How does a small protein grip a surface where greasy side chains lie among charged ones and backbone polar groups need partners? Covering nonpolar atoms is generally favorable, but burying a polar group without a hydrogen bond has a cost. That problem is posed here by a site built largely of strands, on a DUF3883 domain-containing protein from Proteus mirabilis.

The target sequence, possibly one domain of the protein: MDTSSNSPYDLECHKNNTFRRVEVKGTTTEGDAVYVTRNEVLSAHSAECETDLYIVNNIDIFLQKDGNYYANGGLVNIIKNWKPEEKCLEATVYRYHLSKR

The starting design, an 84-residue minibinder: QEKYSEKEKALYSKYAGNPLFSGASIDEDGNLVIDVKNLIESFMVDPNSEEGKKLIKAFLKAIKENLEKKTGLPVIFTGEPYEN

All structures and binding effects described here come from computer prediction, with none measured in the laboratory. Mutations are always in the binder, and each mutant is made from and compared with the template, the best design so far. At the start, the binder's third helix lies across target Y54, V56, I59, Y69 and V76, while its strands and second helix meet target V22, V24 and K25.

What does L55I/F59M, in the third helix, do?

Prediction: The mutant is a far better predicted binder and becomes the template. I55 rests against target Y69, as leucine did. M59 keeps the phenylalanine's contacts with target T27, I59 and I61 but leaves G26. The binder resettles, bringing its I63 onto target G26 and its S22 backbone into a hydrogen bond with target R21. Flexible methionine may fit this patch better than a rigid ring, though the two mutations share the credit.

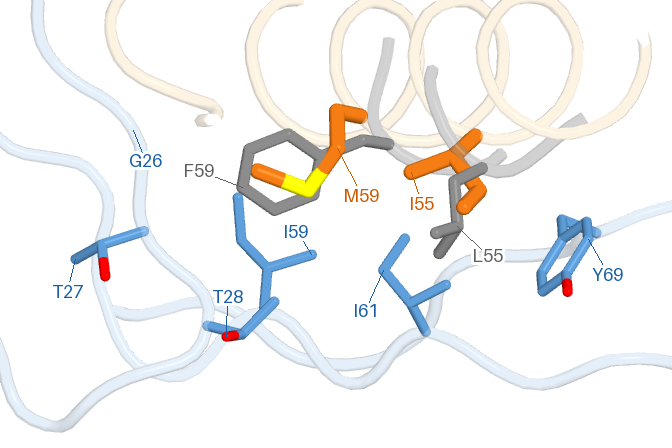
F59M and L55I near target G26, T27, I59, I61 and Y69, with old side chains gray, new ones orange and target residues blue. In every panel, a dashed line is a polar contact in that particular model; the text counts only contacts that most of the models share.

How does A24G/I34V/F43H, spanning two strands and the second helix, fare?

Prediction: It ranks worse. G24 retains the backbone hydrogen bond to target V22 but has no methyl group to lay against it. V34 still reaches target V24, while H43 meets target Y35 instead of G26. As the binder moves, its F21 and S22 lose target R21 and its L39 loses target K25. Thinner nonpolar packing is a plausible cause.

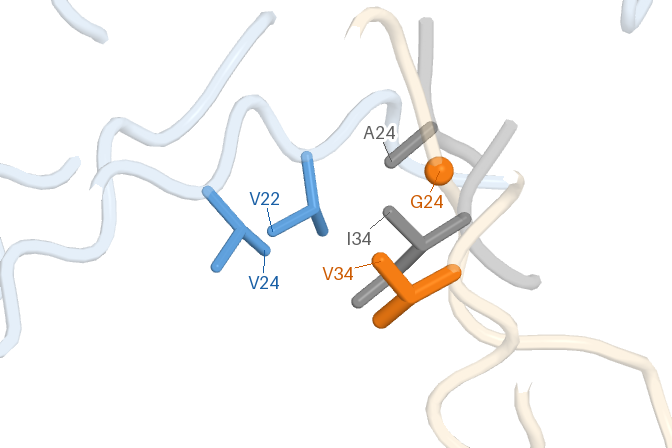
A24G and I34V beside target V22 and V24.

What follows from E51R, a charge reversal in the third helix?

Prediction: The ranking is about the same, and the template stays. Arginine, like glutamate, lies against target Y69 and hydrogen-bonds to it. The binder shifts, gaining a contact with target E40 and losing those of its Y15 and S22 with target F19 and R21. The sign of the charge seems unimportant here.

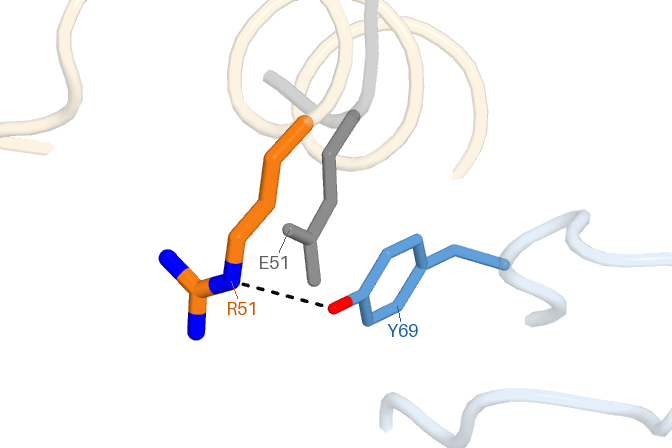
E51R beside target Y69.

What about L20K, in the loop before the first strand?

Prediction: This mutant comes out ahead in the prediction and is the new template. Leucine only grazed target N39 and S43, and lysine makes no lasting contact. The binder repositions and gives up the hydrogen bond from its S22 to target R21. The contacts do not explain the gain, though lysine may suit a water-exposed position better.

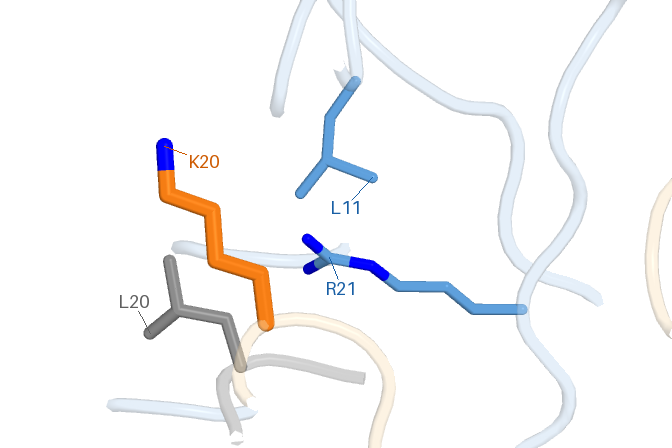
L20K near target L11 and R21, with the old binder laid onto the new pose.

How does F21L/G23S, in the same loop, compare?

Prediction: It comes out about level and is not kept. L21 loses the ring's contact with target R21, while S23 hydrogen-bonds to target E23, which glycine only brushed. In the altered pose, binder L67 leaves target V24 and binder K70 leaves target I78. The polar gains may offset the lost packing.

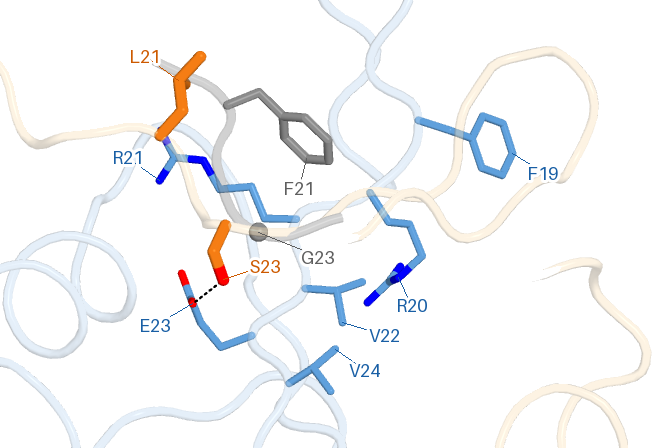
G23S and F21L along target F19 to V24.

And F21M on its own?

Prediction: Predicted binding is essentially unchanged, so F21 stays. Methionine keeps the contact with target R21 and, with the binder shifted, also reaches target N39 and S43. An aromatic ring appears unnecessary here, and the wider reach brings no evident benefit.

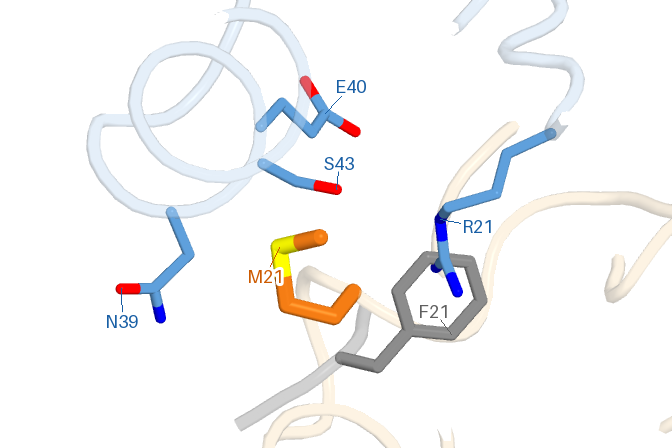
F21M near target R21, N39 and S43, with the old binder laid onto the new pose.

What does E8L do in the first helix?

Prediction: The mutant ranks alongside the template and is set aside. Glutamate had no regular partner, whereas leucine touches target H45. The binder moves, however, and its K70 loses target I78, so one peripheral contact may simply replace another.

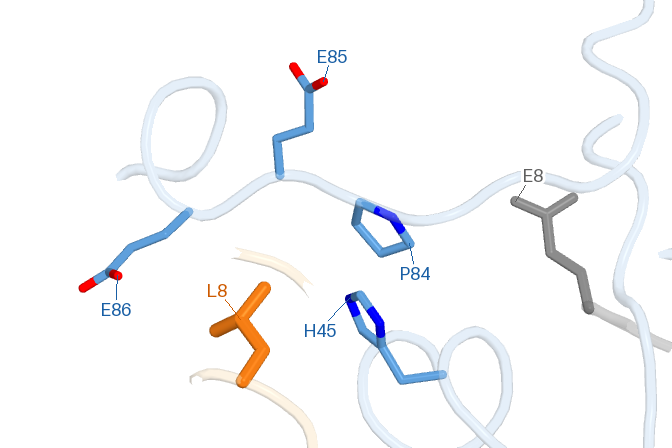
E8L near target H45 and E86, with the old binder laid onto the new pose.

How does E8Y/L39M/L67N, with a mutation in each helix, fare?

Prediction: It is a far poorer predicted binder. Its placement on the target is too uncertain for new contacts to be read. In the template, E8 has no steady partner, L39 lies against target V24 and K25, and L67 sits among target V24, Y54, V56 and V76. A polar asparagine in that greasy cluster is a likely culprit, but it is not tested alone.

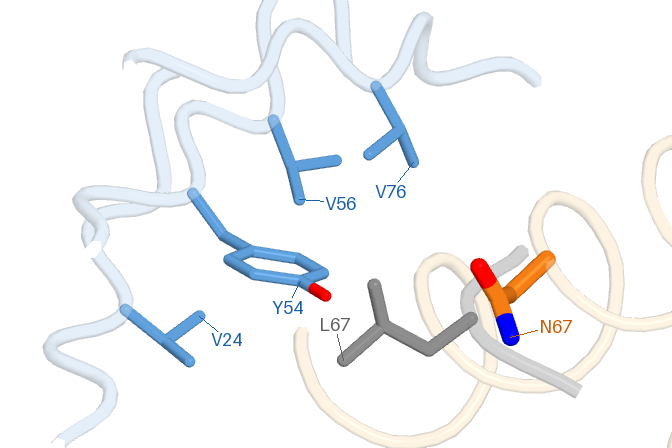
L67N with target V24, Y54, V56 and V76.

What happens with L39Y, in the second helix?

Prediction: This mutant falls far behind in the prediction. Tyrosine touches target V24 and K25 just as leucine did, but the binder is displaced and its F43 comes off target G26. The larger ring probably cannot be accommodated without disturbing its neighbors.

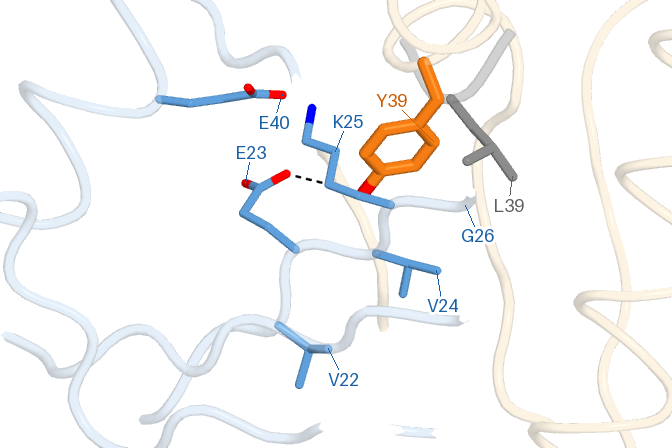
L39Y beside target V24, K25 and G26.

What comes of L11E/Y15E/E41K, in the first two helices?

Prediction: The mutant ranks better, and all three mutations enter the template. None of these positions holds a steady target contact before or after; binder Y15 touched target L11 in the starting design but no longer does so in the template. Direct contacts therefore offer no explanation. Replacing hydrophobic side chains with charged ones may favor the binder's own fold or surface.

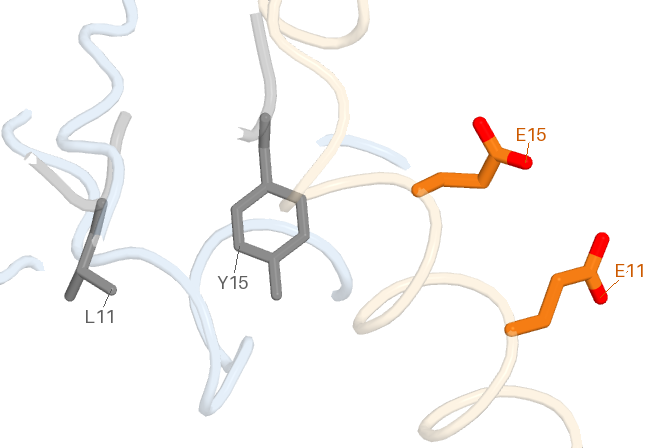
Y15E and L11E, with the old binder laid onto the new pose and no target residue close enough to draw.

How does L32I/I55L, which changes side-chain branching in the second strand and third helix, compare?

Prediction: It is a poorer predicted binder. L32 nestled against target V22 and Y54, but I32 only skims Y54. Position 55 meets target Y69 with either isomer. The visible loss points to position 32, although undoing L55I may also contribute.

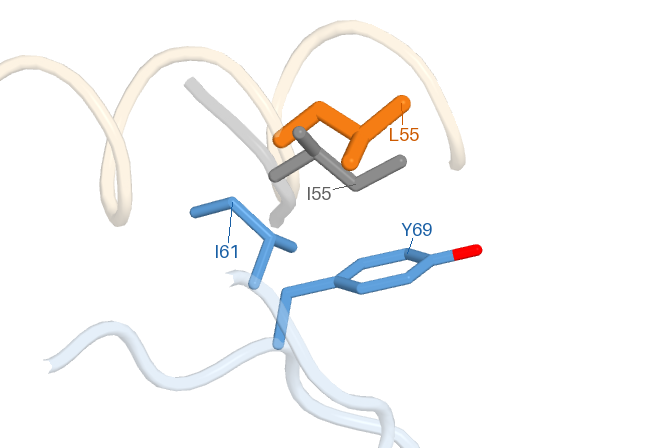
I55L beside target I61 and Y69.

What does E15Y/S49T/F77Y, in the first helix, a loop and the third strand, do?

Prediction: It ranks about the same and is not adopted. None of the three residues, old or new, engages the target steadily, though the binder's G23 backbone gains a hydrogen bond to target E23. Restoring Y15 carries no apparent cost in this combination, which suggests that E15 alone did not account for the earlier gain.

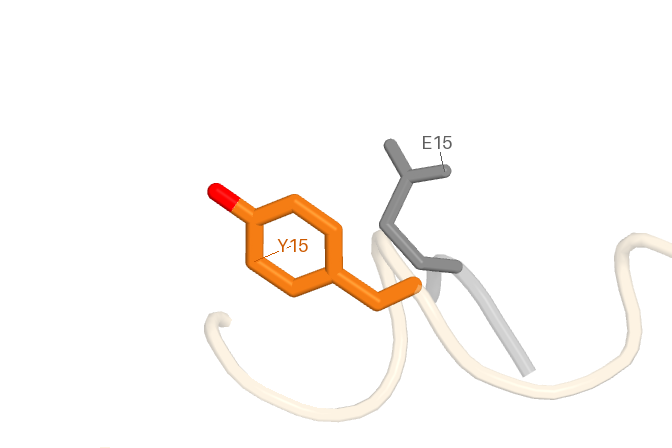
E15Y, with no target residue close enough to draw.

And E15Y/A62L/L73R, which includes a larger side chain in the third helix?

Prediction: The result is roughly a tie, and the template stands. L62 keeps alanine's contact with target I59 and extends to target A71 and N72. Binder I55 gains target I61, but binder L67 loses target Y54. Positions 15 and 73 stay clear of the target. There seems to be room for leucine at 62, without a net reward.

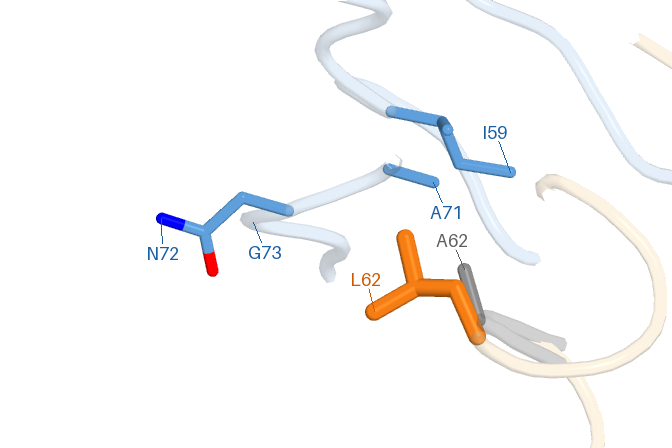
A62L near target I59, A71 and N72.

What follows from N18S/F21Y/G23V, all in the loop before the first strand?

Prediction: The mutant comes out behind in the prediction. S18 just reaches target F19, Y21 loses target R21, and V23 presses on target E23. The binder shifts, pulling its L32 off target V22 and Y54 and its L67 off Y54. The new loop contacts seem a poor exchange for that nonpolar packing.

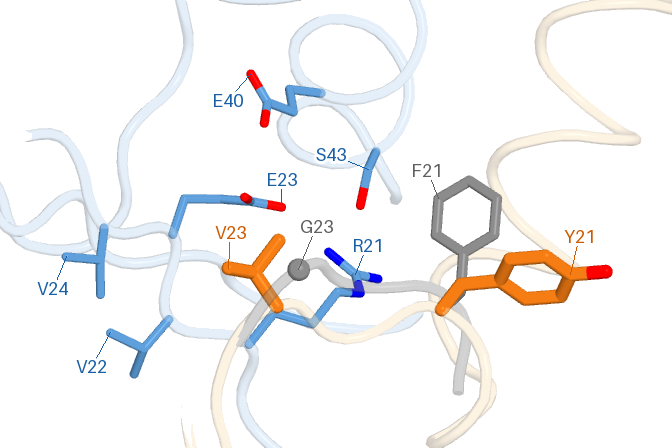
G23V and F21Y near target R21, V22 and E23.

How does A24P/E51G/T71A, in the first strand and third helix, fare?

Prediction: It ranks far worse. P24 still touches target V22, but the backbone hydrogen bond disappears, consistent with proline's lack of an amide hydrogen. G51 loses the hydrogen bond and most of the contact with target Y69. A71 exchanges slight contact with target Y54 and I78 for slight contact with target L11. The binder moves, its Y12 gaining target S43 and its L32 losing target Y54. Either lost hydrogen bond could matter.

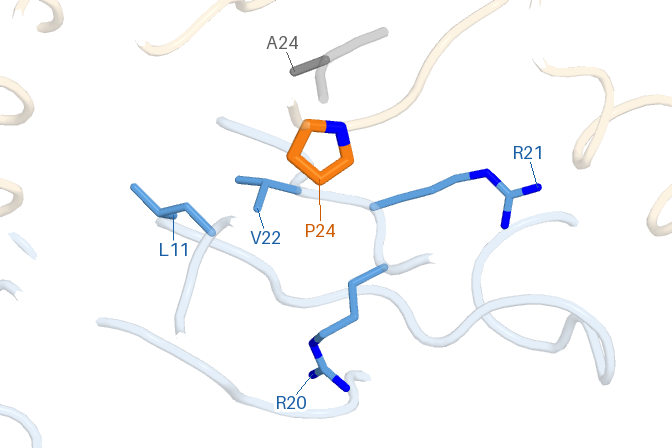
A24P near target R21 and V22, with the old binder laid onto the new pose.

What about F43S/L67Y, in the second and third helices?

Prediction: Here the mutant is a far poorer predicted binder. S43 no longer covers target G26. Y67 only grazes target Y54, where leucine engaged Y54, V56 and V76. The shifted binder finds contacts with target N17, F19 and I61, but its L32, I34 and L39 lose target Y54, V24 and K25 respectively. Shrinking one hydrophobic anchor while enlarging another probably spoils the fit.

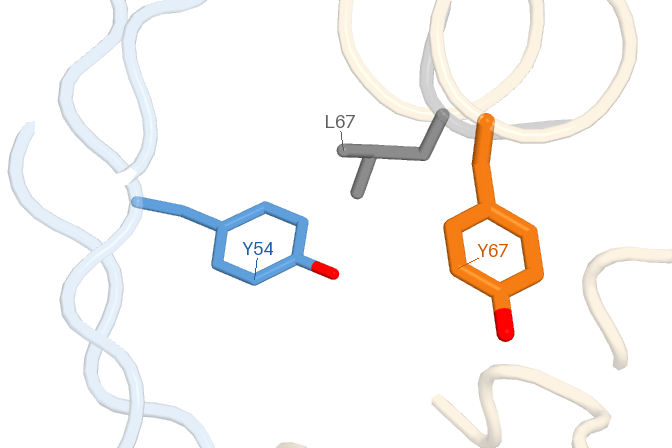
L67Y beside target Y54, with the old binder laid onto the new pose.

What does G23P do, just before the first strand?

Prediction: It ranks worse. Proline leans on target E23, where glycine had only faint contact with target V22 and E23, and the binder's position changes. Since serine was tolerated in one combination and valine appeared in a poorer one, conformational restriction or nonpolar bulk beside the target's glutamate may be the problem.

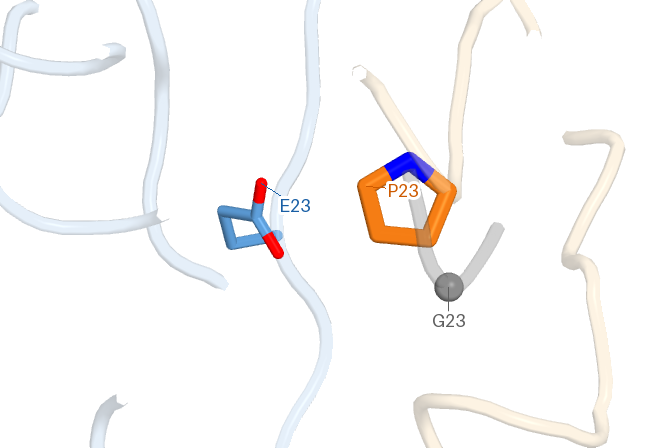
G23P beside target E23.

The best design overall carries L11E/Y15E/L20K/E41K/L55I/F59M. It is a far better predicted binder than the starting design, and its interface is modelled with confidence.

Its sequence: QEKYSEKEKAEYSKEAGNPKFSGASIDEDGNLVIDVKNLIKSFMVDPNSEEGKKIIKAMLKAIKENLEKKTGLPVIFTGEPYEN

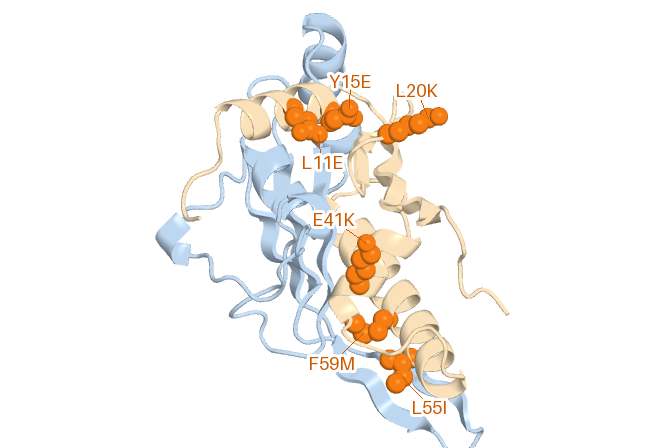
The whole final complex, with the target pale blue, the binder pale orange and side chains that differ from the start as orange spheres.

The predictions favor closely fitted nonpolar side chains at the center of this site. In the binder's third helix, that means I55 against target Y69, flexible M59 against target T27, T28, I59 and I61, and I63 and L67 over the patch formed by target Y54, V56, I59 and V76. Binder L32, I34, L39 and F43 continue the cover across target V22, V24, K25 and G26.

Hydrogen bonds frame this packing. Binder A24 pairs its backbone with target V22, and binder position 51 bonds to target Y69 using a long polar side chain of either charge. Binder Y12 bonds to target N39, while binder S42, K54 and N66 bond to the backbone of target G26, G67 and G73. Away from steady contact, the predictions favor lysine at binder position 20 and the combination E11/E15/K41.

The clearest things to avoid in the binder are tyrosine at 39 and proline at 23, each tested alone. Evidence from combined mutations also argues against glycine or proline at 24, isoleucine at 32, histidine or serine at 43, glycine at 51, and asparagine or tyrosine at 67. Extra contacts at the rim bring no predicted gain in these mutants, so preserving the central fit comes first.